# Nanobody mutations at the interface with a Variovorax response regulator

The target was a response regulator from an unclassified Variovorax, possibly a single domain of it.

Target sequence: MNRATFVVEDIQVIRDELMPSMVELANARLVGFADNEADAVDWFHDHANVWDDAVIDLFYPHGTGLGVLAALVGRSFDQRAIVLTNYCTESMRARCSALGADAIFDKSTQLDGFFAYLRRTVR

Starting nanobody (both chains numbered sequentially): QVQLQESGGGLVQPGGSLRLSCSASGSTSGIDVSGWYRQALGKQRELVANINNAGGTGYIDSVKGRFTISRDNAKNMVYLQMNSLKPEDTAVYFCNALNTRRQSEDDDGLYWGQGTQVTVSS

In silico complex, binder last:
């Protein structure tokens, strides 16, 4: 069973490497992506019932992934909000947790854990 | 800066109800998400419920169907209605608020109240 996955990541080179890896290593079914906060928030508002996993980077030129996480408060218990970001300070982890993120992974040190988490089809 | 104050805690019998209140003052217009957390003796503080500006609400599994988070923006209040209370709900309950646009070293936009004790005991 392939989980419908939406990606929020502003850097194309990262998307081009990450998204095929998510399909191959975690059996994700990609349903789209956004490269900024406003477009991501709009997509989630318009598509509340068609996704299972949201994979969210925190840093964009304008806006932040924290705003995306805030918009995901109230999602179904089967929907996971997963942070994948380059720099994850203790303060940033606390803020993501306050916003209800289901998991937080560092892109540089925790990619294996991220793919393992994403492969899990039951919460 | 935002200041948060909890009230409404107390001693209640199993099966009883309490309503916690969180009053916010200061620069409250930037708050995007508010929440209730609890910390039982010897345990880490855990999320109980949160609410965003659009009215979206989230709950941990152990409180779903028993607890309801809500807010009154005119009064700058966030509430946690707790029904069917169990001894395992005994904890200090904290409210928090987060401004997602605040990203400085001196103010990370995450604000906490001082806590209110809830004790569920026969």
């Amino acid at each position: 069973m392939n989980r419908a996955t939406f990606v929020v990541e502003d850097i194309q080179v990262i998307r081009d490497e990450l998204m095929p890896s998510m399909v191959e290593l975690a059996n994700a079914r990609l349903v789209g992506f956004a490269d900024n906060e406003a477009d991501a928030v709009d997509w989630f508002h318009d598509h509340a019932n068609v996704w299972d996993d949201a994979v969210i980077d925190l840093f964009y030129p304008h806006g932040t992934g924290l705003g995306v996480l805030a918009a995901l408060v109230g999602r179904s218990f089967d929907q996971r909000a997963i942070v994948l970001t380059n720099y994850c300070t203790e303060s940033m982890r606390a803020r993501c947790s306050a916003l209800g993120a289901d998991a937080i992974f560092d892109k540089s040190t925790q990619l294996d854990g991220f793919f393992a988490y994403l492969r899990r089809t039951v919460r | 800066q935002v200041q948060l104050q909890e009230s409404g805690g107390g001693l209640v019998q199993p099966g009883g109800s309490l309503r916690l209140s969180c009053s916010a003052s200061g620069s409250t217009s930037g708050i995007d998400v508010s929440g209730w957390y609890r910390q039982a003796l010897g345990k880490q503080r855990e999320l109980v419920a949160n609410i965003n500006n659009a009215g979206g609400t989230g709950y941990i599994d152990s409180v779903k169907g028993r607890f309801t988070i809500s807010r009154d923006n005119a009064k700058n209040m966030v509430y946690l209605q707790m029904n069917s209370l169990k001894p395992e709900d005994t904890a200090v309950y904290f409210c928090n608020a987060l401004n997602t646009r605040r990203q400085s070293e001196d103010d990370d936009g995450l604000y906490w109240g001082q806590g209110t004790q809830v004790t569920v005991s026969s």

All structures, and all judgments of whether binding rose, fell or held, were computed rather than measured.

## CDR2 and CDR1 at target V73

Relative to the starting design, the initial incumbent, N50->Y made the nanobody a far poorer predicted binder. N50 in CDR2 had packed against target V73, whereas the mutant could not be placed reliably on the target. A bulky, rigid ring may not have fitted there.

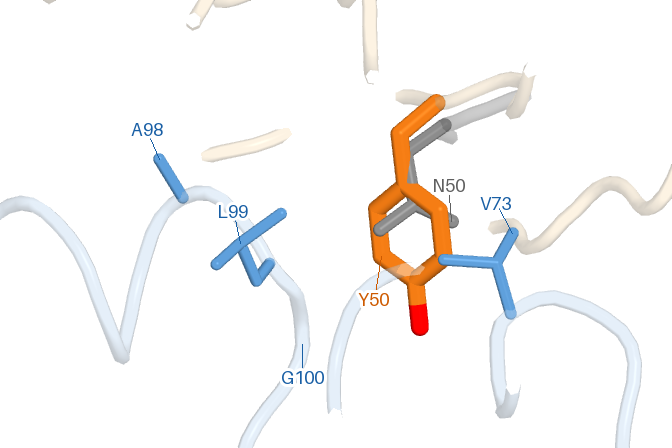
N50->Y near target V73, A98, L99 and G100, with the old side chain gray, the new one orange and target residues blue. In every panel, a dashed line is a polar contact in that particular model; the description keeps to bonds found in a majority of the models.

The V33->L variant was assessed next, and its predicted binding was much weaker than the incumbent's. V33 in CDR1 had rested on the nonpolar patch of target A70, V73 and L99, and leucine left no dependable binding geometry. Both residues are hydrophobic, so size and shape probably mattered.

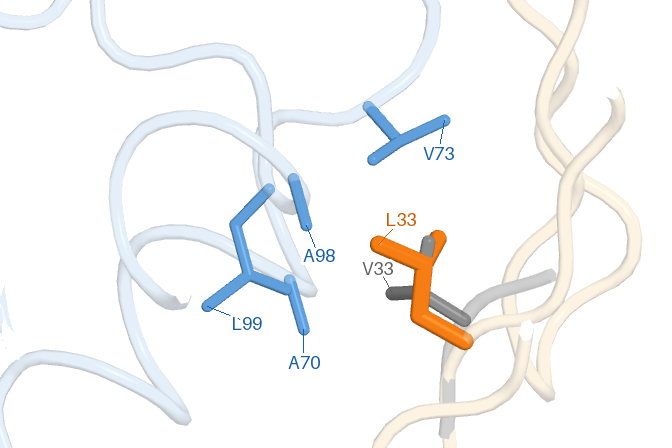
V33->L beside target A70, V73, A98 and L99.

## CDR3 along target R95

D108->A + L110->V appeared strongly detrimental to predicted binding. Binder D108 had hydrogen-bonded to target S91 and made a backbone hydrogen bond with R95, while L110 had packed on target A94 and R95. The mutant complex was too uncertain to interpret, and this step could not separate the two mutations.

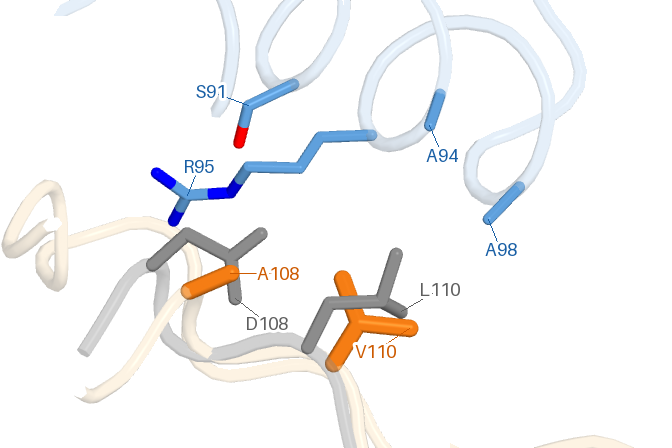
D108->A + L110->V near target S91, A94, R95 and A98.

T100->L + Q103->W produced a far poorer binder than the incumbent in the model. Leucine kept the threonine's packing on target L66 and L99. Binder Q103 had only grazed target T64 and R95, and tryptophan found no stable partner. These small differences did not explain so large a loss.

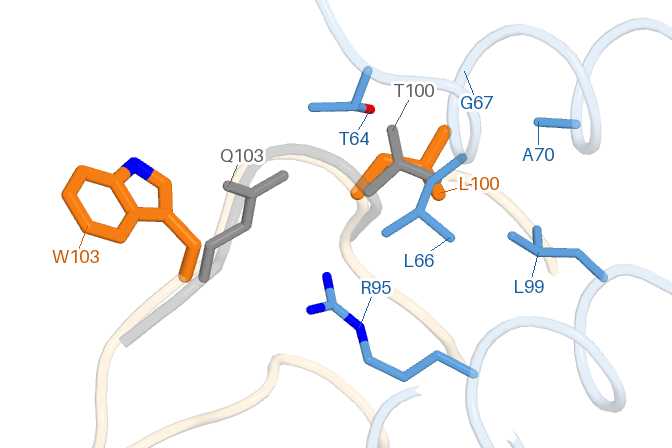
T100->L + Q103->W near target T64, L66, R95 and L99.

For L98->V, computed binding was stronger than the incumbent's. The binder's leucine had packed on target R95 and L99, whereas valine packed on A98 and L99. The shorter side chain may have sat more snugly on this nonpolar stretch of helix. This variant became the incumbent.

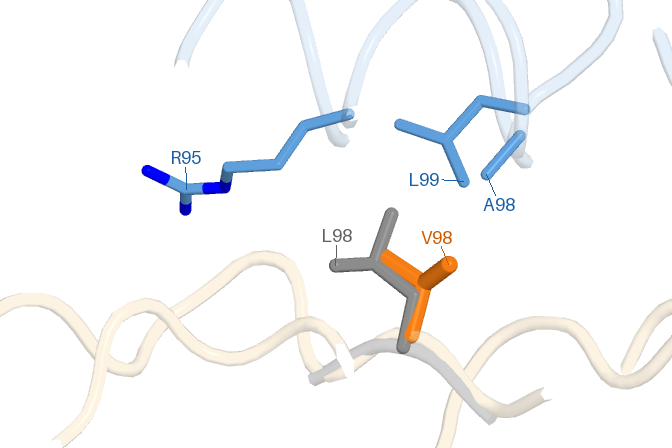
L98->V against target R95, A98 and L99.

## Polar residues of CDR2 and the CDR3 loop

N52->F + T57->N appeared highly detrimental to modelled binding. N52 in CDR2 had hydrogen-bonded to the backbone of target A70 and V73 and packed on V73, while T57 had merely brushed V73 and G74. No credible complex emerged. Phenylalanine cannot supply those hydrogen bonds, making it the likelier, though unisolated, cause.

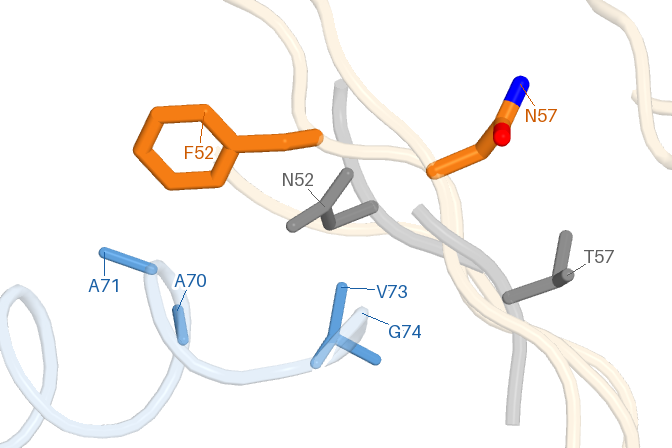
N52->F + T57->N near target A70, A71, V73 and G74.

Relative to the incumbent, T100->M gave a poorer predicted binder. Methionine retained the packing on target L66, G67 and L99 and added a backbone hydrogen bond with R95, and binder D61 gained contact with target F77. However, binder R101 lost its salt bridge to target E37, and binder R102 and Q103 lost their hydrogen bonds with R95. The longer side chain may have displaced the neighbouring part of CDR3.

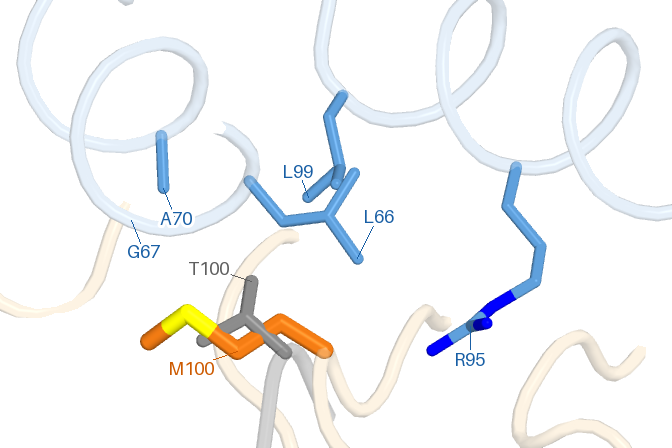
T100->M beside target L66, G67, R95 and L99.

The expected binding of N52->G + L110->W was far weaker than the incumbent's. Glycine removed the amide that had bonded to the backbone of target A70 and V73, and tryptophan put a large ring where leucine had met target A94 and R95. Either could explain why the variant had no well-defined position on the target.

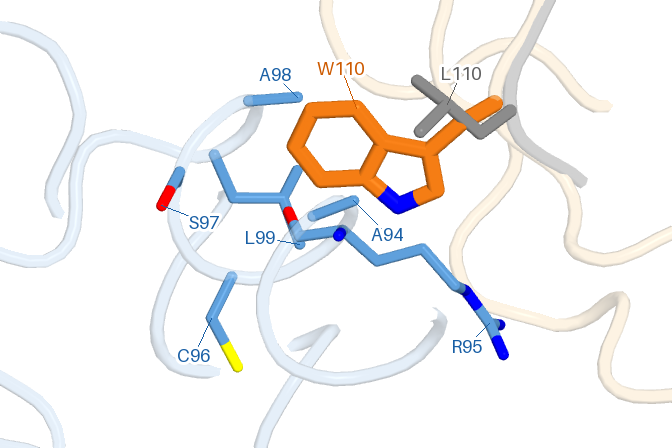
L110->W, with the variant laid onto the earlier design's pose, near target A94, R95 and A98.

Y59->Q + T100->N appeared very detrimental to predicted binding. Neither residue at CDR2 position 59 held a lasting target contact. Asparagine at 100 kept target L66 and made a backbone hydrogen bond with R95, but gave up G67 and L99. Binder Q103 and D108 also lost their hydrogen bonds to target R95 and S91, respectively. An amide plausibly suited this nonpolar surface poorly, although Y59->Q could have contributed indirectly.

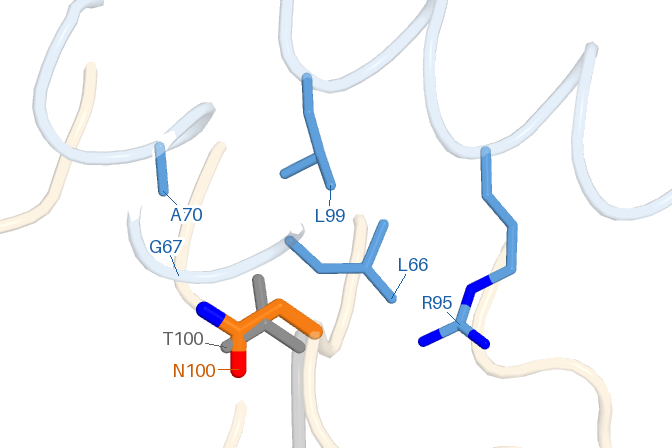
T100->N near target L66, G67, R95 and L99.

## Position 50 between target V73 and G100

N50->M made the nanobody a better predicted binder than the incumbent. Asparagine had reached only target V73, whereas methionine also packed on target L99 and G100. A flexible, nonpolar chain could presumably follow this surface where the stiff tyrosine ring could not. The mutation was carried forward alongside L98->V.

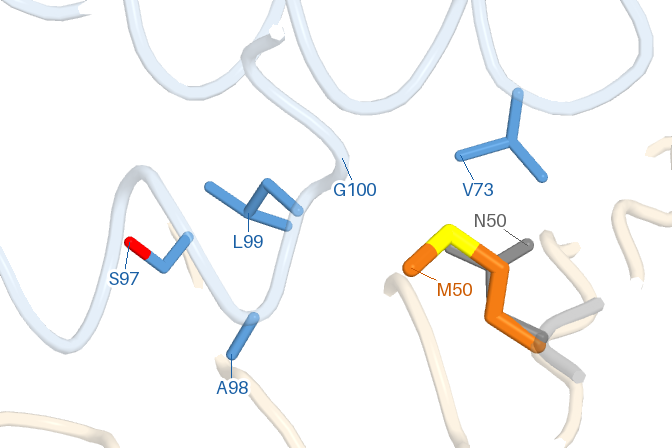
N50->M against target V73, L99 and G100.

For M50->S, modelled binding was weaker than the incumbent's. Serine made only glancing contact with target V73 and no longer reached L99 or G100. Together, the variants suggested that position 50 needed nonpolar reach without aromatic bulk, and methionine was retained.

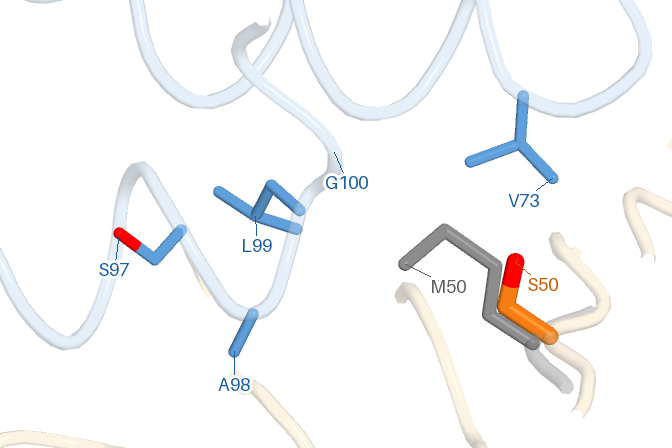
M50->S near target V73, L99 and G100.

## CDR3 positions 96 to 103

N99->D appeared inconsequential for predicted binding, and the incumbent stayed. The backbone hydrogen bond between binder N99 and target R95 faded to a marginal contact, and binder R101 lost its salt bridge to target E37. Neither interaction therefore seemed indispensable.

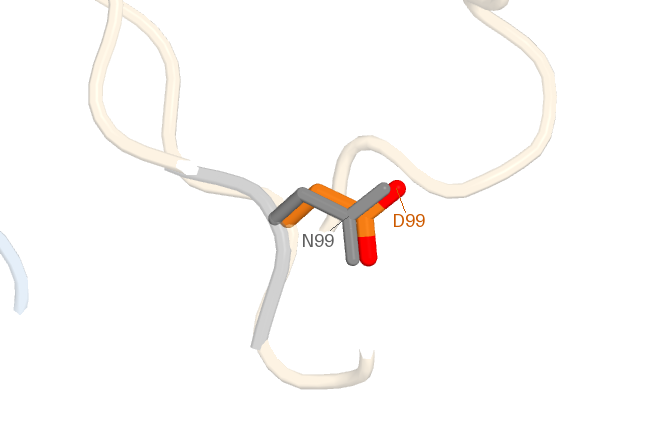
N99->D, with no target residue close enough to be drawn.

Q103->Y gave a predicted binder equivalent to the incumbent and was not adopted. Glutamine had hydrogen-bonded to target R95, which tyrosine only skimmed. That bond apparently contributed little, and the position could accept an aromatic ring.

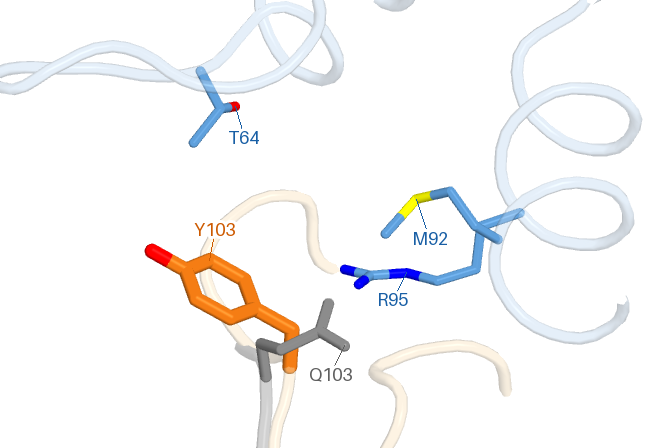
Q103->Y near target T64, M92 and R95.

Computed binding of N96->I + T100->I was on par with that of the incumbent, which was kept. Isoleucine at CDR3 position 96 turned a faint contact with target A98 into packing. Isoleucine at 100 held target L66 and L99, lost G67 and added a backbone hydrogen bond with R95. Framework Y37 gained packing on target A98, while binder V33 lost target V73 and binder V98 lost target A98.

Of the replacements at 100, only isoleucine shared threonine's beta branching, and only its variant held level. That shape may have mattered, although compensation by N96->I could not be excluded.

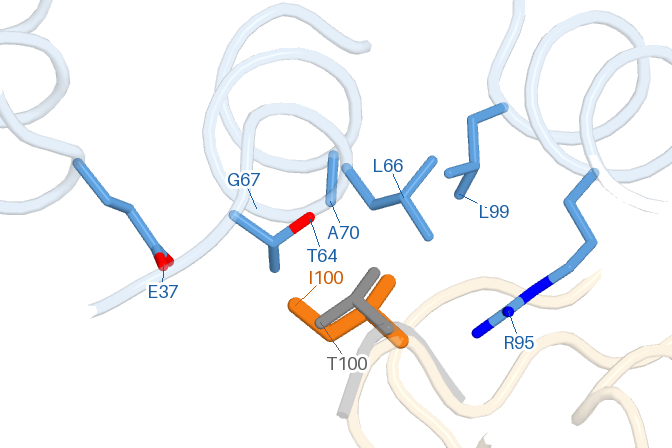
T100->I beside target L66, G67, R95 and L99.

## Around target A70 and V73, and CDR3 position 108

D32->F appeared severely detrimental to predicted binding. D32 in CDR1 had lain at the edge of target A70, and phenylalanine packed on both A70 and L99. Binder N52 gained a hydrogen bond to the backbone of target A71, binder V98 packed on target R95, and binder T100 made a backbone hydrogen bond with target T64. Binder V33, however, lost its packing on target A70, V73 and L99. The ring seemed to have displaced a better-fitting neighbour.

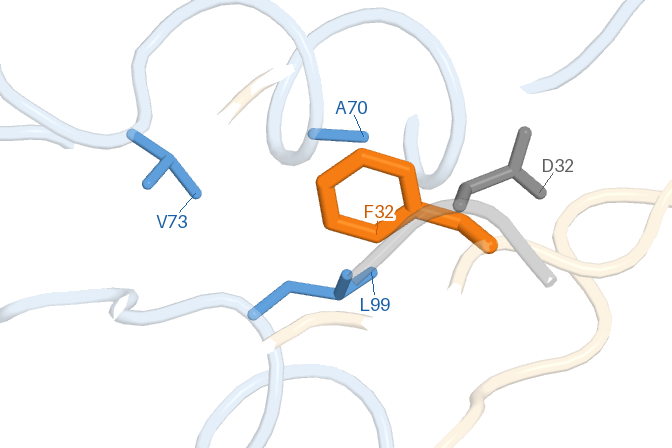
D32->F against target A70, V73 and L99.

Relative to the incumbent, G58->R + D108->A yielded a better predicted binder and was adopted. G58 in CDR2 had scarcely met target V73, whereas arginine packed on it, despite bringing its positive charge close to target R75. Alanine at 108 gave up the hydrogen bonds with target S91 and R95 and remained only lightly against R95. Binder T100 gained a backbone hydrogen bond with target T64.

The added packing may have outweighed the repulsion, but neither mutation was tested alone. The tolerance of D108->A here pointed to L110->V as the likelier cause of their earlier joint loss, although the backgrounds differed.

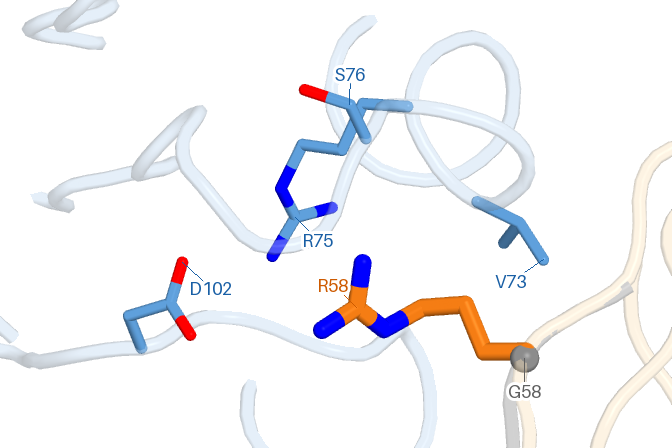
G58->R near target V73, R75, S76 and D102.

## The complex and the target's preferences

The best design carried N50->M + G58->R + L98->V + D108->A. It was predicted to bind far better than the starting nanobody, with a confidently modelled interface.

Final sequence: QVQLQESGGGLVQPGGSLRLSCSASGSTSGIDVSGWYRQALGKQRELVAMINNAGGTRYIDSVKGRFTISRDNAKNMVYLQMNSLKPEDTAVYFCNAVNTRRQSEDDAGLYWGQGTQVTVSS

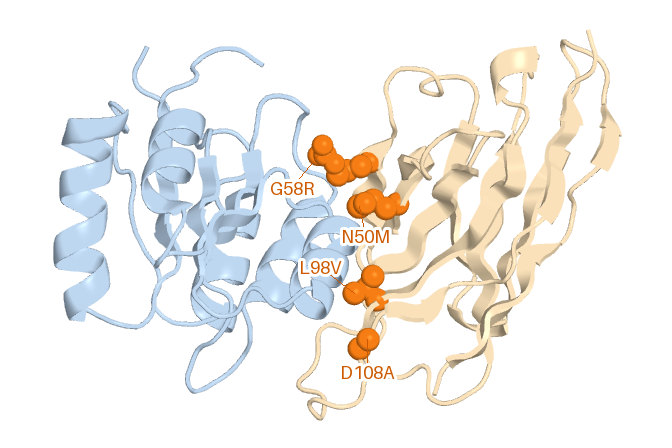
The whole final complex, with the target pale blue, the binder pale orange and side chains that differ from the start as orange spheres.

The predictions favored closely fitted nonpolar packing on the helical surface formed by target L66, A70, V73, A98 and L99. On the binder, this meant compact valines at 33 and 98, a flexible methionine at 50, and a beta-branched residue, threonine or possibly isoleucine, at 100. Arginine at 58 extended the coverage of target V73. They also favored keeping binder N52, whose amide bonded to the backbone of target A70, and binder L110 on target A94, although both were only ever replaced in paired mutations.

Polar contacts from CDR3 to target E37, S91 and R95 were more negotiable, since several were lost without a predicted penalty. The predictions disfavored aromatic rings at binder positions 32 and 50, leucine at 33, serine at 50 and methionine at 100. Added hydrophobic bulk was no advantage in itself, particularly when it came at the cost of V33's fit against the target.